# Reshaping a minibinder against an Alteromonadales regulatory protein

The surface covered by the starting binder lay along the C-terminal helix of its target, an adhesin biosynthesis transcription regulatory family protein from Alteromonadales. It consisted of a nonpolar strip bordered by charged and polar side chains.

Target sequence: MKYLIQGGESSKRIALLLSLTRIDSKAIREALEDHYVLGVQDIVAVARHSVDRGNFTRAQKRLENVAATVEQIKELDWAKFIASGISQRLKDRM

Starting binder, 65 residues: SNMTALEYFKAAARVLEEFLAAGGKSRRLGKEAMALLAQAIKKTKVPEDKSQYETLYSQVKQLIS

The two are predicted to dock like this:
Amino acid sequence: MKYLIQGGESSKRIALLLSLTRIDSKAIREALEDHYVLGVQDIVAVARHSVDRGNFTRAQKRLENVAATVEQIKELDWAKFIASGISQRLKDRM
Amino acid sequence: SNMTALEYFKAAARVLEEFLAAGGKSRRLGKEAMALLAQAIKKTKVPEDKSQYETLYSQVKQLIS
């Protein structure tokens, strides 16, 4: 399942996700931003920044894994919020 | 079933919304919610979640008793 959308991510969201990775190459980080924020196709982004295609693909995988983990955390927090709200509404009827 | 604790809770939450919309007294909906909550309680490995689900279970049980 893909959690990151080409051209569909904000610069701030990509920066936060990158901060949770060990990706420190300026060229790879800029290519990832071109792809996810500006909507540049991956083949163009890697050529533009002289990034090895394999390294870029691995970086994309790492970023996707972090995005997936973030969504899982959000789902757990949402469930706790929902449970608390339902509990209060049940309590109001008791 | 291979449903996770979270998946059981989500199903329970949908039934609980229906239970509340129906006035919080439907024995059928209450028992359905309790069964789903019991599964979530059984499956979860997180003590805080277990406590929260147990509270919901007890609240529903009291409302339909």

Target A79, I82, A83, I86, L90 and M94 formed the strip, with E75, K80, S84, S87, R89 and R93 around it. The binder met this surface with its first and third helices. All structures and binding effects described here were computed, not measured. Each round mutated the best design so far, called the parent, and mutations were carried forward only where stated.

## Round 1: A5->S/Q62->R

Binder A5, in helix 1, had no stable target contact, while Q62, in helix 3, rested against target M94. Introducing A5->S/Q62->R left predicted affinity essentially unchanged. S5 stayed free of the target and R62 still met M94, probably because arginine offers a similar aliphatic stem. The backbone hydrogen bond from binder G23 to target R93 disappeared.

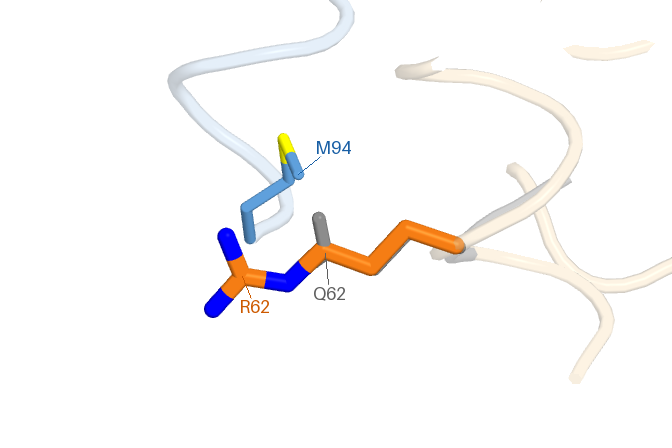
Q62->R is shown beside target M94, with the old side chain in gray, the new one in orange and the target in blue. These views use one predicted model apiece and draw its polar contacts as dashes; the text counts only contacts that most of the models share.

## Round 2: L6->E/Q52->L/Q62->E

Binder L6, in helix 1, lay against target E75, and Q62 against target M94. Q52, in helix 3, touched target A83 and hydrogen-bonded to S84 and the K80 backbone. The predicted outcome for engagement was no appreciable change.

The pose, however, differed: E6 formed a salt bridge with target R93, L52 met target R89 and R93, and E62 hydrogen-bonded to target W78. The new contacts may have compensated for the old.

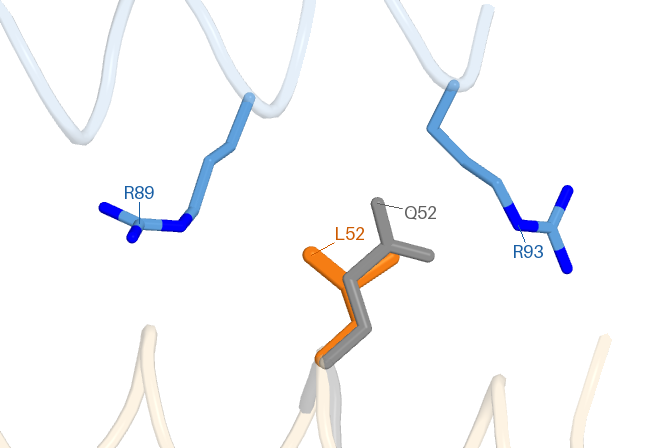
Q52->L is shown with target R89 and R93, the old binder superimposed on the new pose.

## Round 3: Q59->I/L63->W

In binder helix 3, Q59 hydrogen-bonded to the side chain and backbone of target S87 and touched L90 and M94. L63 nestled against target L90, R93 and M94. In silico, the variant's affinity declined sharply relative to the parent. No reliable pose emerged. Isoleucine cannot make glutamine's side-chain hydrogen bonds and tryptophan may have been too bulky, so either could have been responsible.

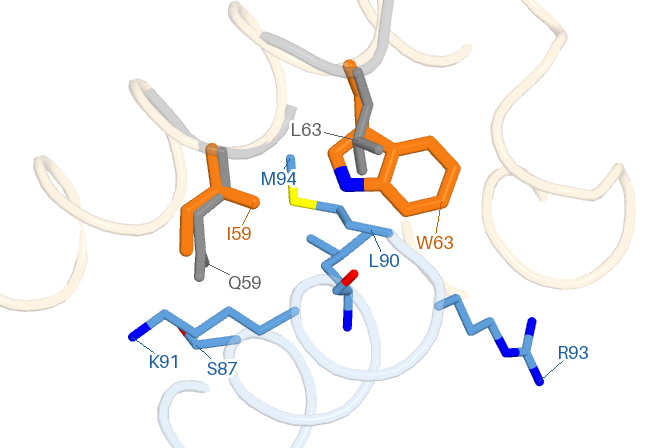
Q59->I/L63->W is shown with target S87, L90, K91, R93 and M94.

## Round 4: K10->S/L56->V

Binder K10, in helix 1, formed a salt bridge with target E75, and L56, in helix 3, covered target A83, I86 and S87. With K10->S/L56->V applied, binding was expected to weaken. S10 only grazed target W78, and V56 retained just target S87. Shortening these side chains removed both an ion pair and nonpolar packing, and either loss may have mattered.

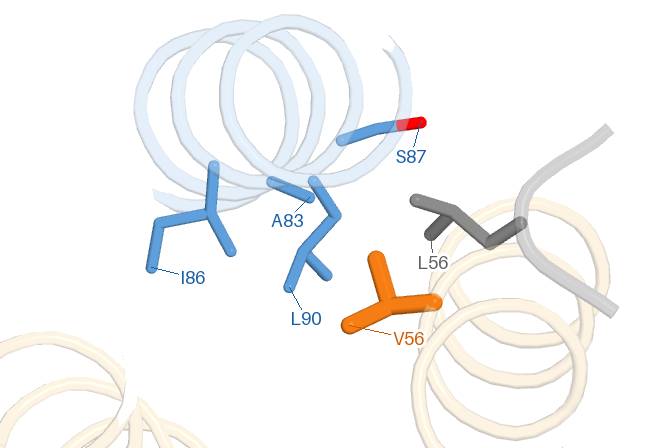
L56->V is shown with target A83, I86, S87 and L90.

## Round 5: E48->D/Q62->A

Binder E48, in helix 3, made a salt bridge with target K80, while Q62 touched target M94. The computed verdict on E48->D/Q62->A was neutral. Both shorter side chains scarcely reached their partners, and binder G23 lost its bond to target R93, suggesting that these contacts contributed little in this parent.

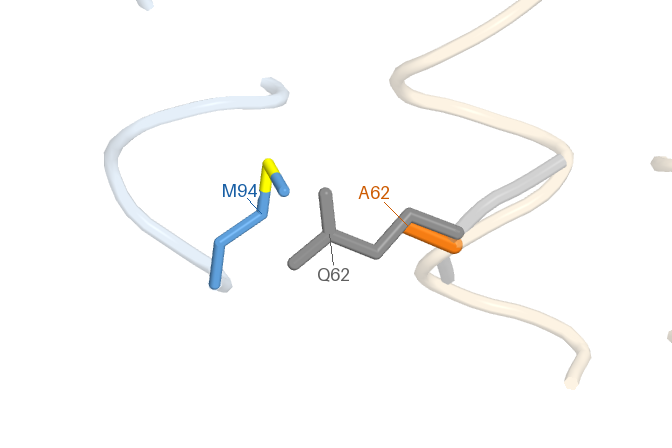
Q62->A is shown beside target M94.

## Round 6: L20->S/Q59->E

Binder L20, in helix 1, lay against target R89, L90 and R93, with a backbone hydrogen bond to R93. Q59 bonded to target S87 and touched L90 and M94. The variant behaved in the model as a severely compromised binder and could not be placed with confidence. Serine offers little packing surface, and glutamate lacks glutamine's amide donor, so both were plausible causes.

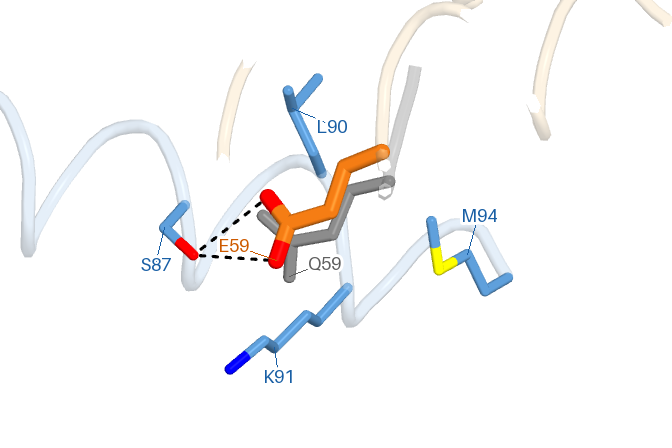
Q59->E is shown with target S87, L90, K91 and M94.

## Round 7: E17->L/L20->R/E48->M

Binder E17, in helix 1, and E48 formed salt bridges with target R89 and K80, respectively. L20 contacted target R89, L90 and R93. Introducing these mutations greatly decreased predicted affinity, and the pose became uncertain. Removing two acids while adding an arginine probably suited this basic part of the target poorly.

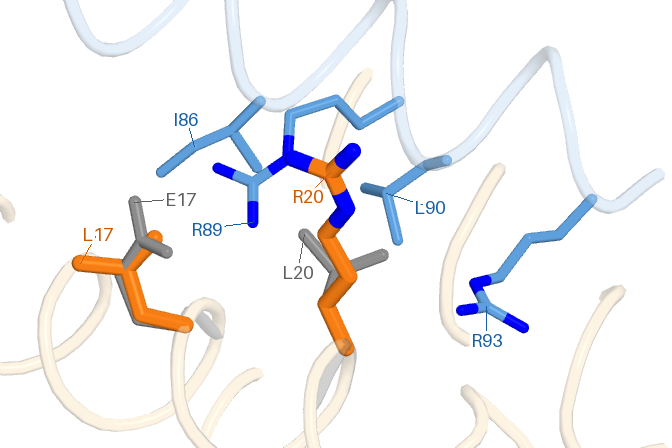
L20->R and E17->L are shown with target I86, R89, L90 and R93, the variant superimposed on the parent's pose.

## Round 8: S51->N/Q52->R/Q62->R

In binder helix 3, S51 had no lasting partner, Q52 bonded to target S84 and the K80 backbone, and Q62 met target M94. The modelled outcome for engagement was no real change.

N51 remained unengaged and R62 kept target M94. R52 lay against target K80 and A83 without the hydrogen bonds, which therefore seemed dispensable. Binder K10 shifted its packing from target E75 to W78.

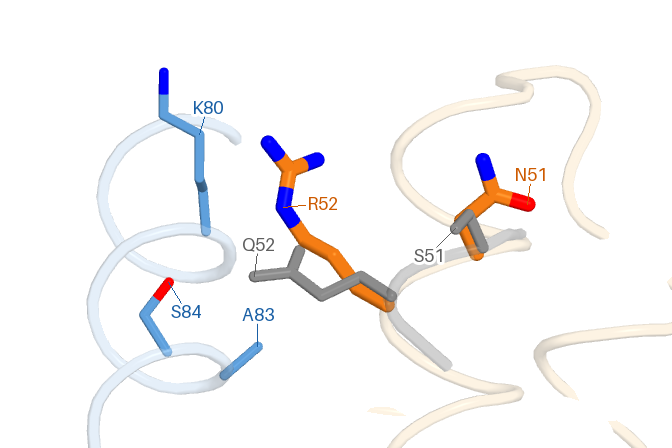
Q52->R and S51->N are shown with target K80, A83 and S84.

## Round 9: K43->R/D49->A/Q52->A

Binder K43, in helix 2, made no stable contact. In helix 3, D49 grazed target K80, while Q52 engaged target K80, A83 and S84. In silico, affinity improved greatly over the parent, and all three mutations were carried forward.

R43 remained unengaged, A49 settled against target E75, and A52 lightly brushed target A79 and A83. Binder T4 gained packing with target M1 and Y3 and a hydrogen bond to E71, while binder F9 left target A79 and binder K10 left target E75. The small alanines may have let the binder reseat and reach more surface, although no mutation was tested alone.

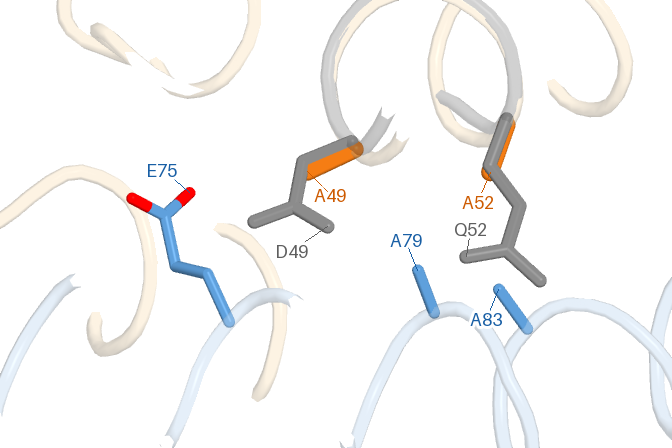
Q52->A and D49->A are shown with target E75, A79 and A83, the old binder superimposed on the new pose.

## Round 10: L16->K/L56->F/Q62->R

Binder L16, in helix 1, touched target I86, L56 covered target A83, I86 and S87, and Q62 met target M94. With these mutations applied, binding was expected to weaken greatly.

K16 made no stable contact, F56 kept only target I86, and R62 skimmed target M94. Binder A52 gained target I82, but binder L6, F9 and F19 lost target E75, A83 and L90, respectively. Because R62 had been tolerated before, the charge and bulk introduced around I86 were the likelier causes.

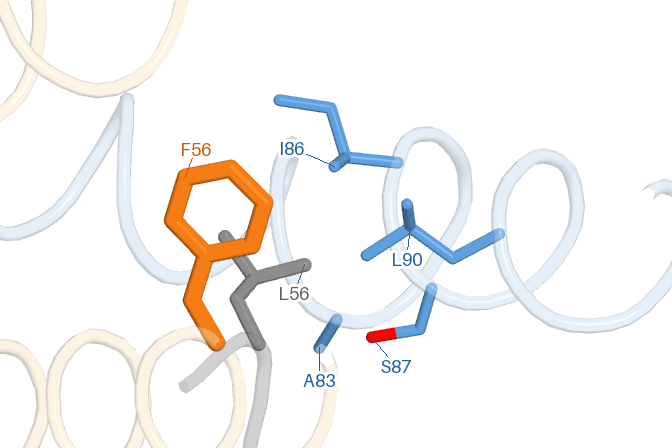
L56->F is shown with target A83, I86, S87 and L90.

## Round 11: L20->D/L56->N

Binder L20 lay against target R89, L90 and R93, and L56 against target A83, I86 and S87. The computed verdict on L20->D/L56->N was unfavorable.

D20 kept the backbone bond to target R93 and added a salt bridge, while N56 bonded to the target S87 backbone. Elsewhere, packing shifted from target E75 and W78 toward A79. The new polar bonds apparently did not repay the loss of leucine packing.

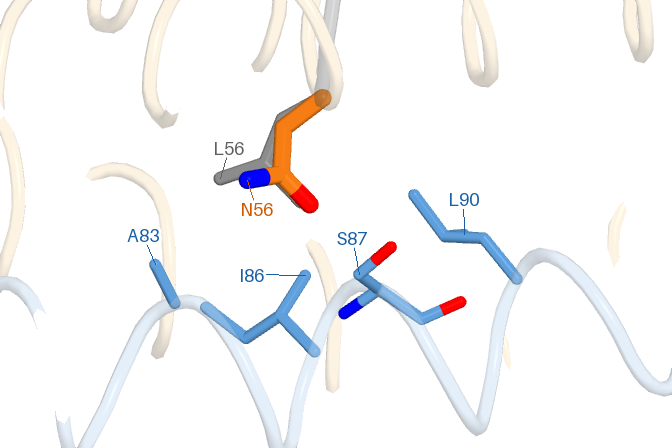
L56->N is shown with target A83, I86, S87 and L90.

## Round 12: F9->K/A52->L/Q62->I

Binder F9, in helix 1, sat against target W78, I82 and A83. A52 brushed target A79 and A83, and Q62 met target M94. The variant behaved in the model as a much weaker binder.

K9 paired with target E75 and kept only W78 of its old partners. L52 contacted target A79, A83 and S84, and I62 retained target M94. Binder A13 and Y53 gained packing, but T4 lost target M1, Y3 and E71. Losing the aromatic ring, adding bulk at position 52, or both may have unseated that end.

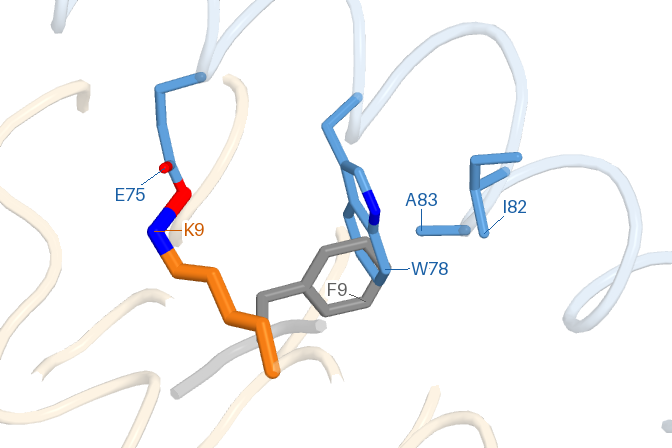
F9->K is shown with target E75, W78, I82 and A83.

## Round 13: K10->F/A13->D

In binder helix 1, K10 rested on target W78 and A13 just reached target I86. Introducing K10->F/A13->D left predicted affinity about the same. F10 grazed target I82, and D13 lay against target I86. Binder L6 and F9 lost target W78, while F9 and Y53 gained target A79, so gains and losses may have balanced.

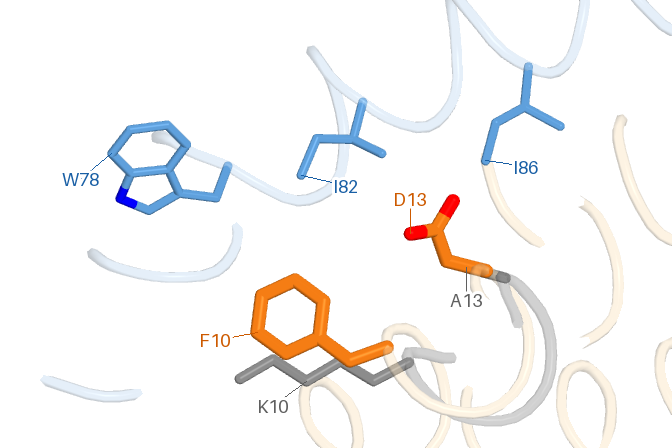
A13->D and K10->F are shown with target W78, I82 and I86.

## Round 14: A22->R/Q62->E

Binder A22, in helix 1, had no stable partner, and Q62 touched target M94. The predicted outcome for engagement was essentially no change. R22 stayed unengaged and E62 kept the M94 contact, suggesting that charge mattered little at either position.

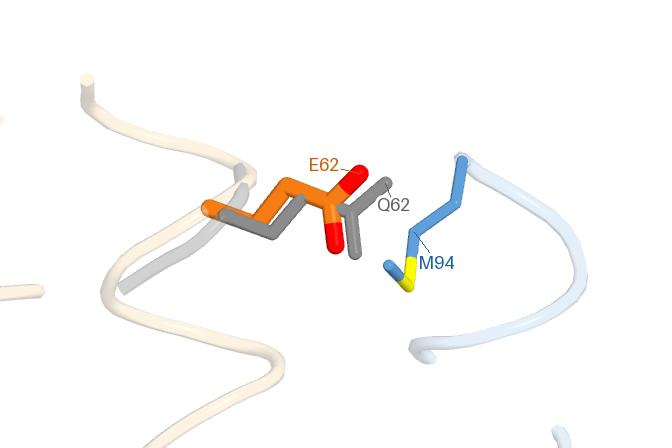
Q62->E is shown beside target M94.

## Round 15: G24->A/Q39->E

Binder G24, in the loop after helix 1, made only glancing contact with target R93, and Q39, in helix 2, had no lasting contact. In silico, affinity improved over the parent, and both mutations were carried forward.

A24 now rested against target R93, while E39 remained unengaged. The added methyl group offered a plausible explanation, but an effect of E39 on overall charge or helix stability could not be excluded.

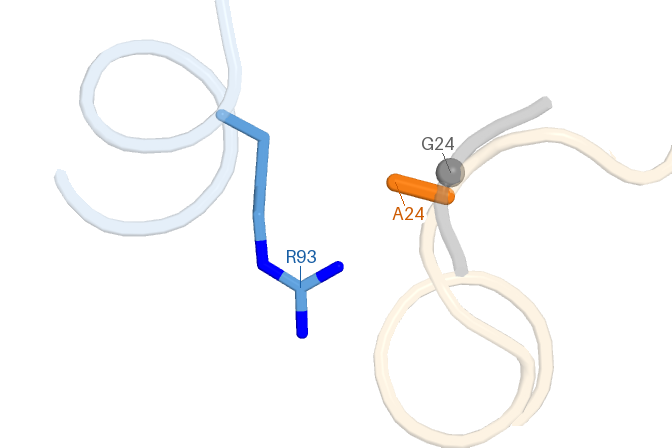
G24->A is shown beside target R93.

## Round 16: G23->Y/A49->Y

Binder loop residue G23 made a backbone hydrogen bond to target R93, and A49 sat against target E75. With G23->Y/A49->Y applied, binding was expected to weaken severely. No dependable pose was found. The loop may have needed glycine's conformational freedom, or position 49 may have lacked room for a ring.

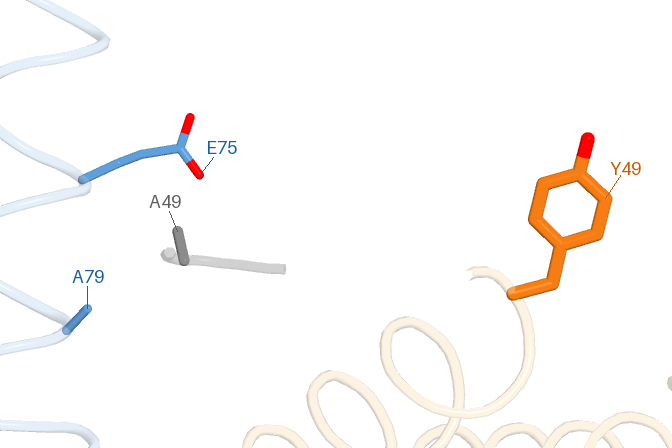
A49->Y is shown with target E75 and A79, the variant superimposed on the parent's pose.

## Round 17: L6->M/E48->L

In this parent, binder L6 contacted target K74, E75 and W78, and E48 lay against target L76. The computed verdict on L6->M/E48->L was strongly unfavorable. Both new side chains kept the same partners, although binder T4 lost its hydrogen bond and packing with target E71. The contacts did not readily explain so large a decline.

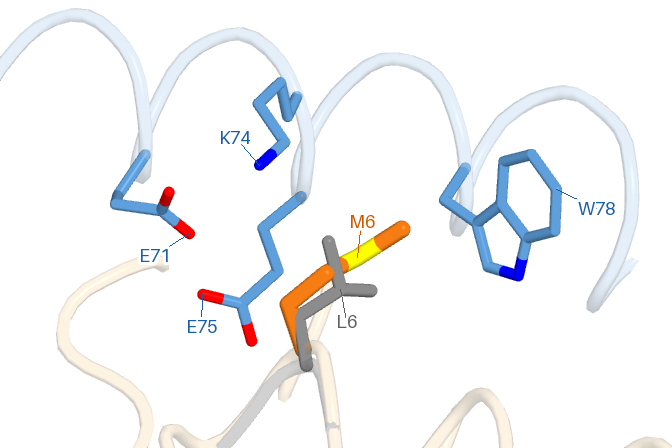
L6->M is shown with target E71, K74, E75 and W78.

## Round 18: L6->V/L20->K/T55->R

Binder L6 touched target K74, E75 and W78. L20 met target R89 and L90, with a backbone bond to R93, and T55, in helix 3, grazed target S87. The variant behaved in the model as a badly compromised binder, with no trustworthy pose. K20 may have been repelled by the target's arginines, although the shorter V6 or larger R55 could also have contributed.

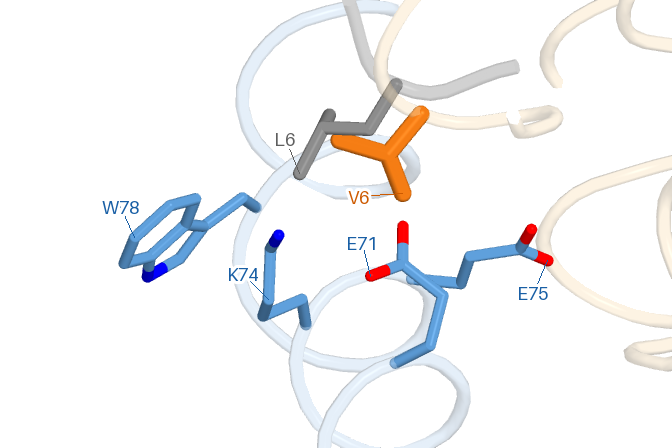
L6->V is shown with target E71, K74, E75 and W78.

## The resulting design and what the target favors

The best design came from round 15. It carried G24->A/Q39->E/K43->R/D49->A/Q52->A and was predicted to bind far better than the starting design, with a confidently modelled interface.

Final sequence: SNMTALEYFKAAARVLEEFLAAGAKSRRLGKEAMALLAEAIKRTKVPEAKSAYETLYSQVKQLIS

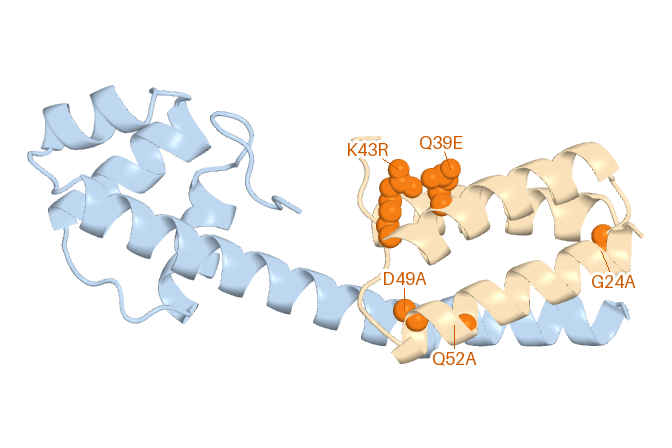
The final complex is shown with the target in pale blue, the binder in pale orange and the side chains that differ from the start as orange spheres.

The predictions favored nonpolar side chains along the target helix: binder F9 against target W78, I82 and A83, binder L16 and L56 around target I86, and binder L20 and L63 around target L90. Binder F19 and V60 also met L90 but were never varied. Polar contacts flanked this core, joining binder Q59 to target S87, binder E17 to target R89, binder T4 to target E71, and binder T44 and Y53 to target E75.

Small residues were favored at close approaches, with alanine at binder positions 24, 49 and 52 and glycine retained at 23. Position 62 tolerated alanine or either charge.

The predictions argued against charged or polar replacements at binder positions 9, 16, 20 and 56, even when these made new bonds. They also disfavored resizing L56, replacing Q59, placing large rings at 23, 49 or 63, and altering L6 or E48 in the final interface. Because every mutation was tested alongside others, these preferences are inferences from combinations. Together they point to an intact nonpolar core, with small side chains where the binder must sit close.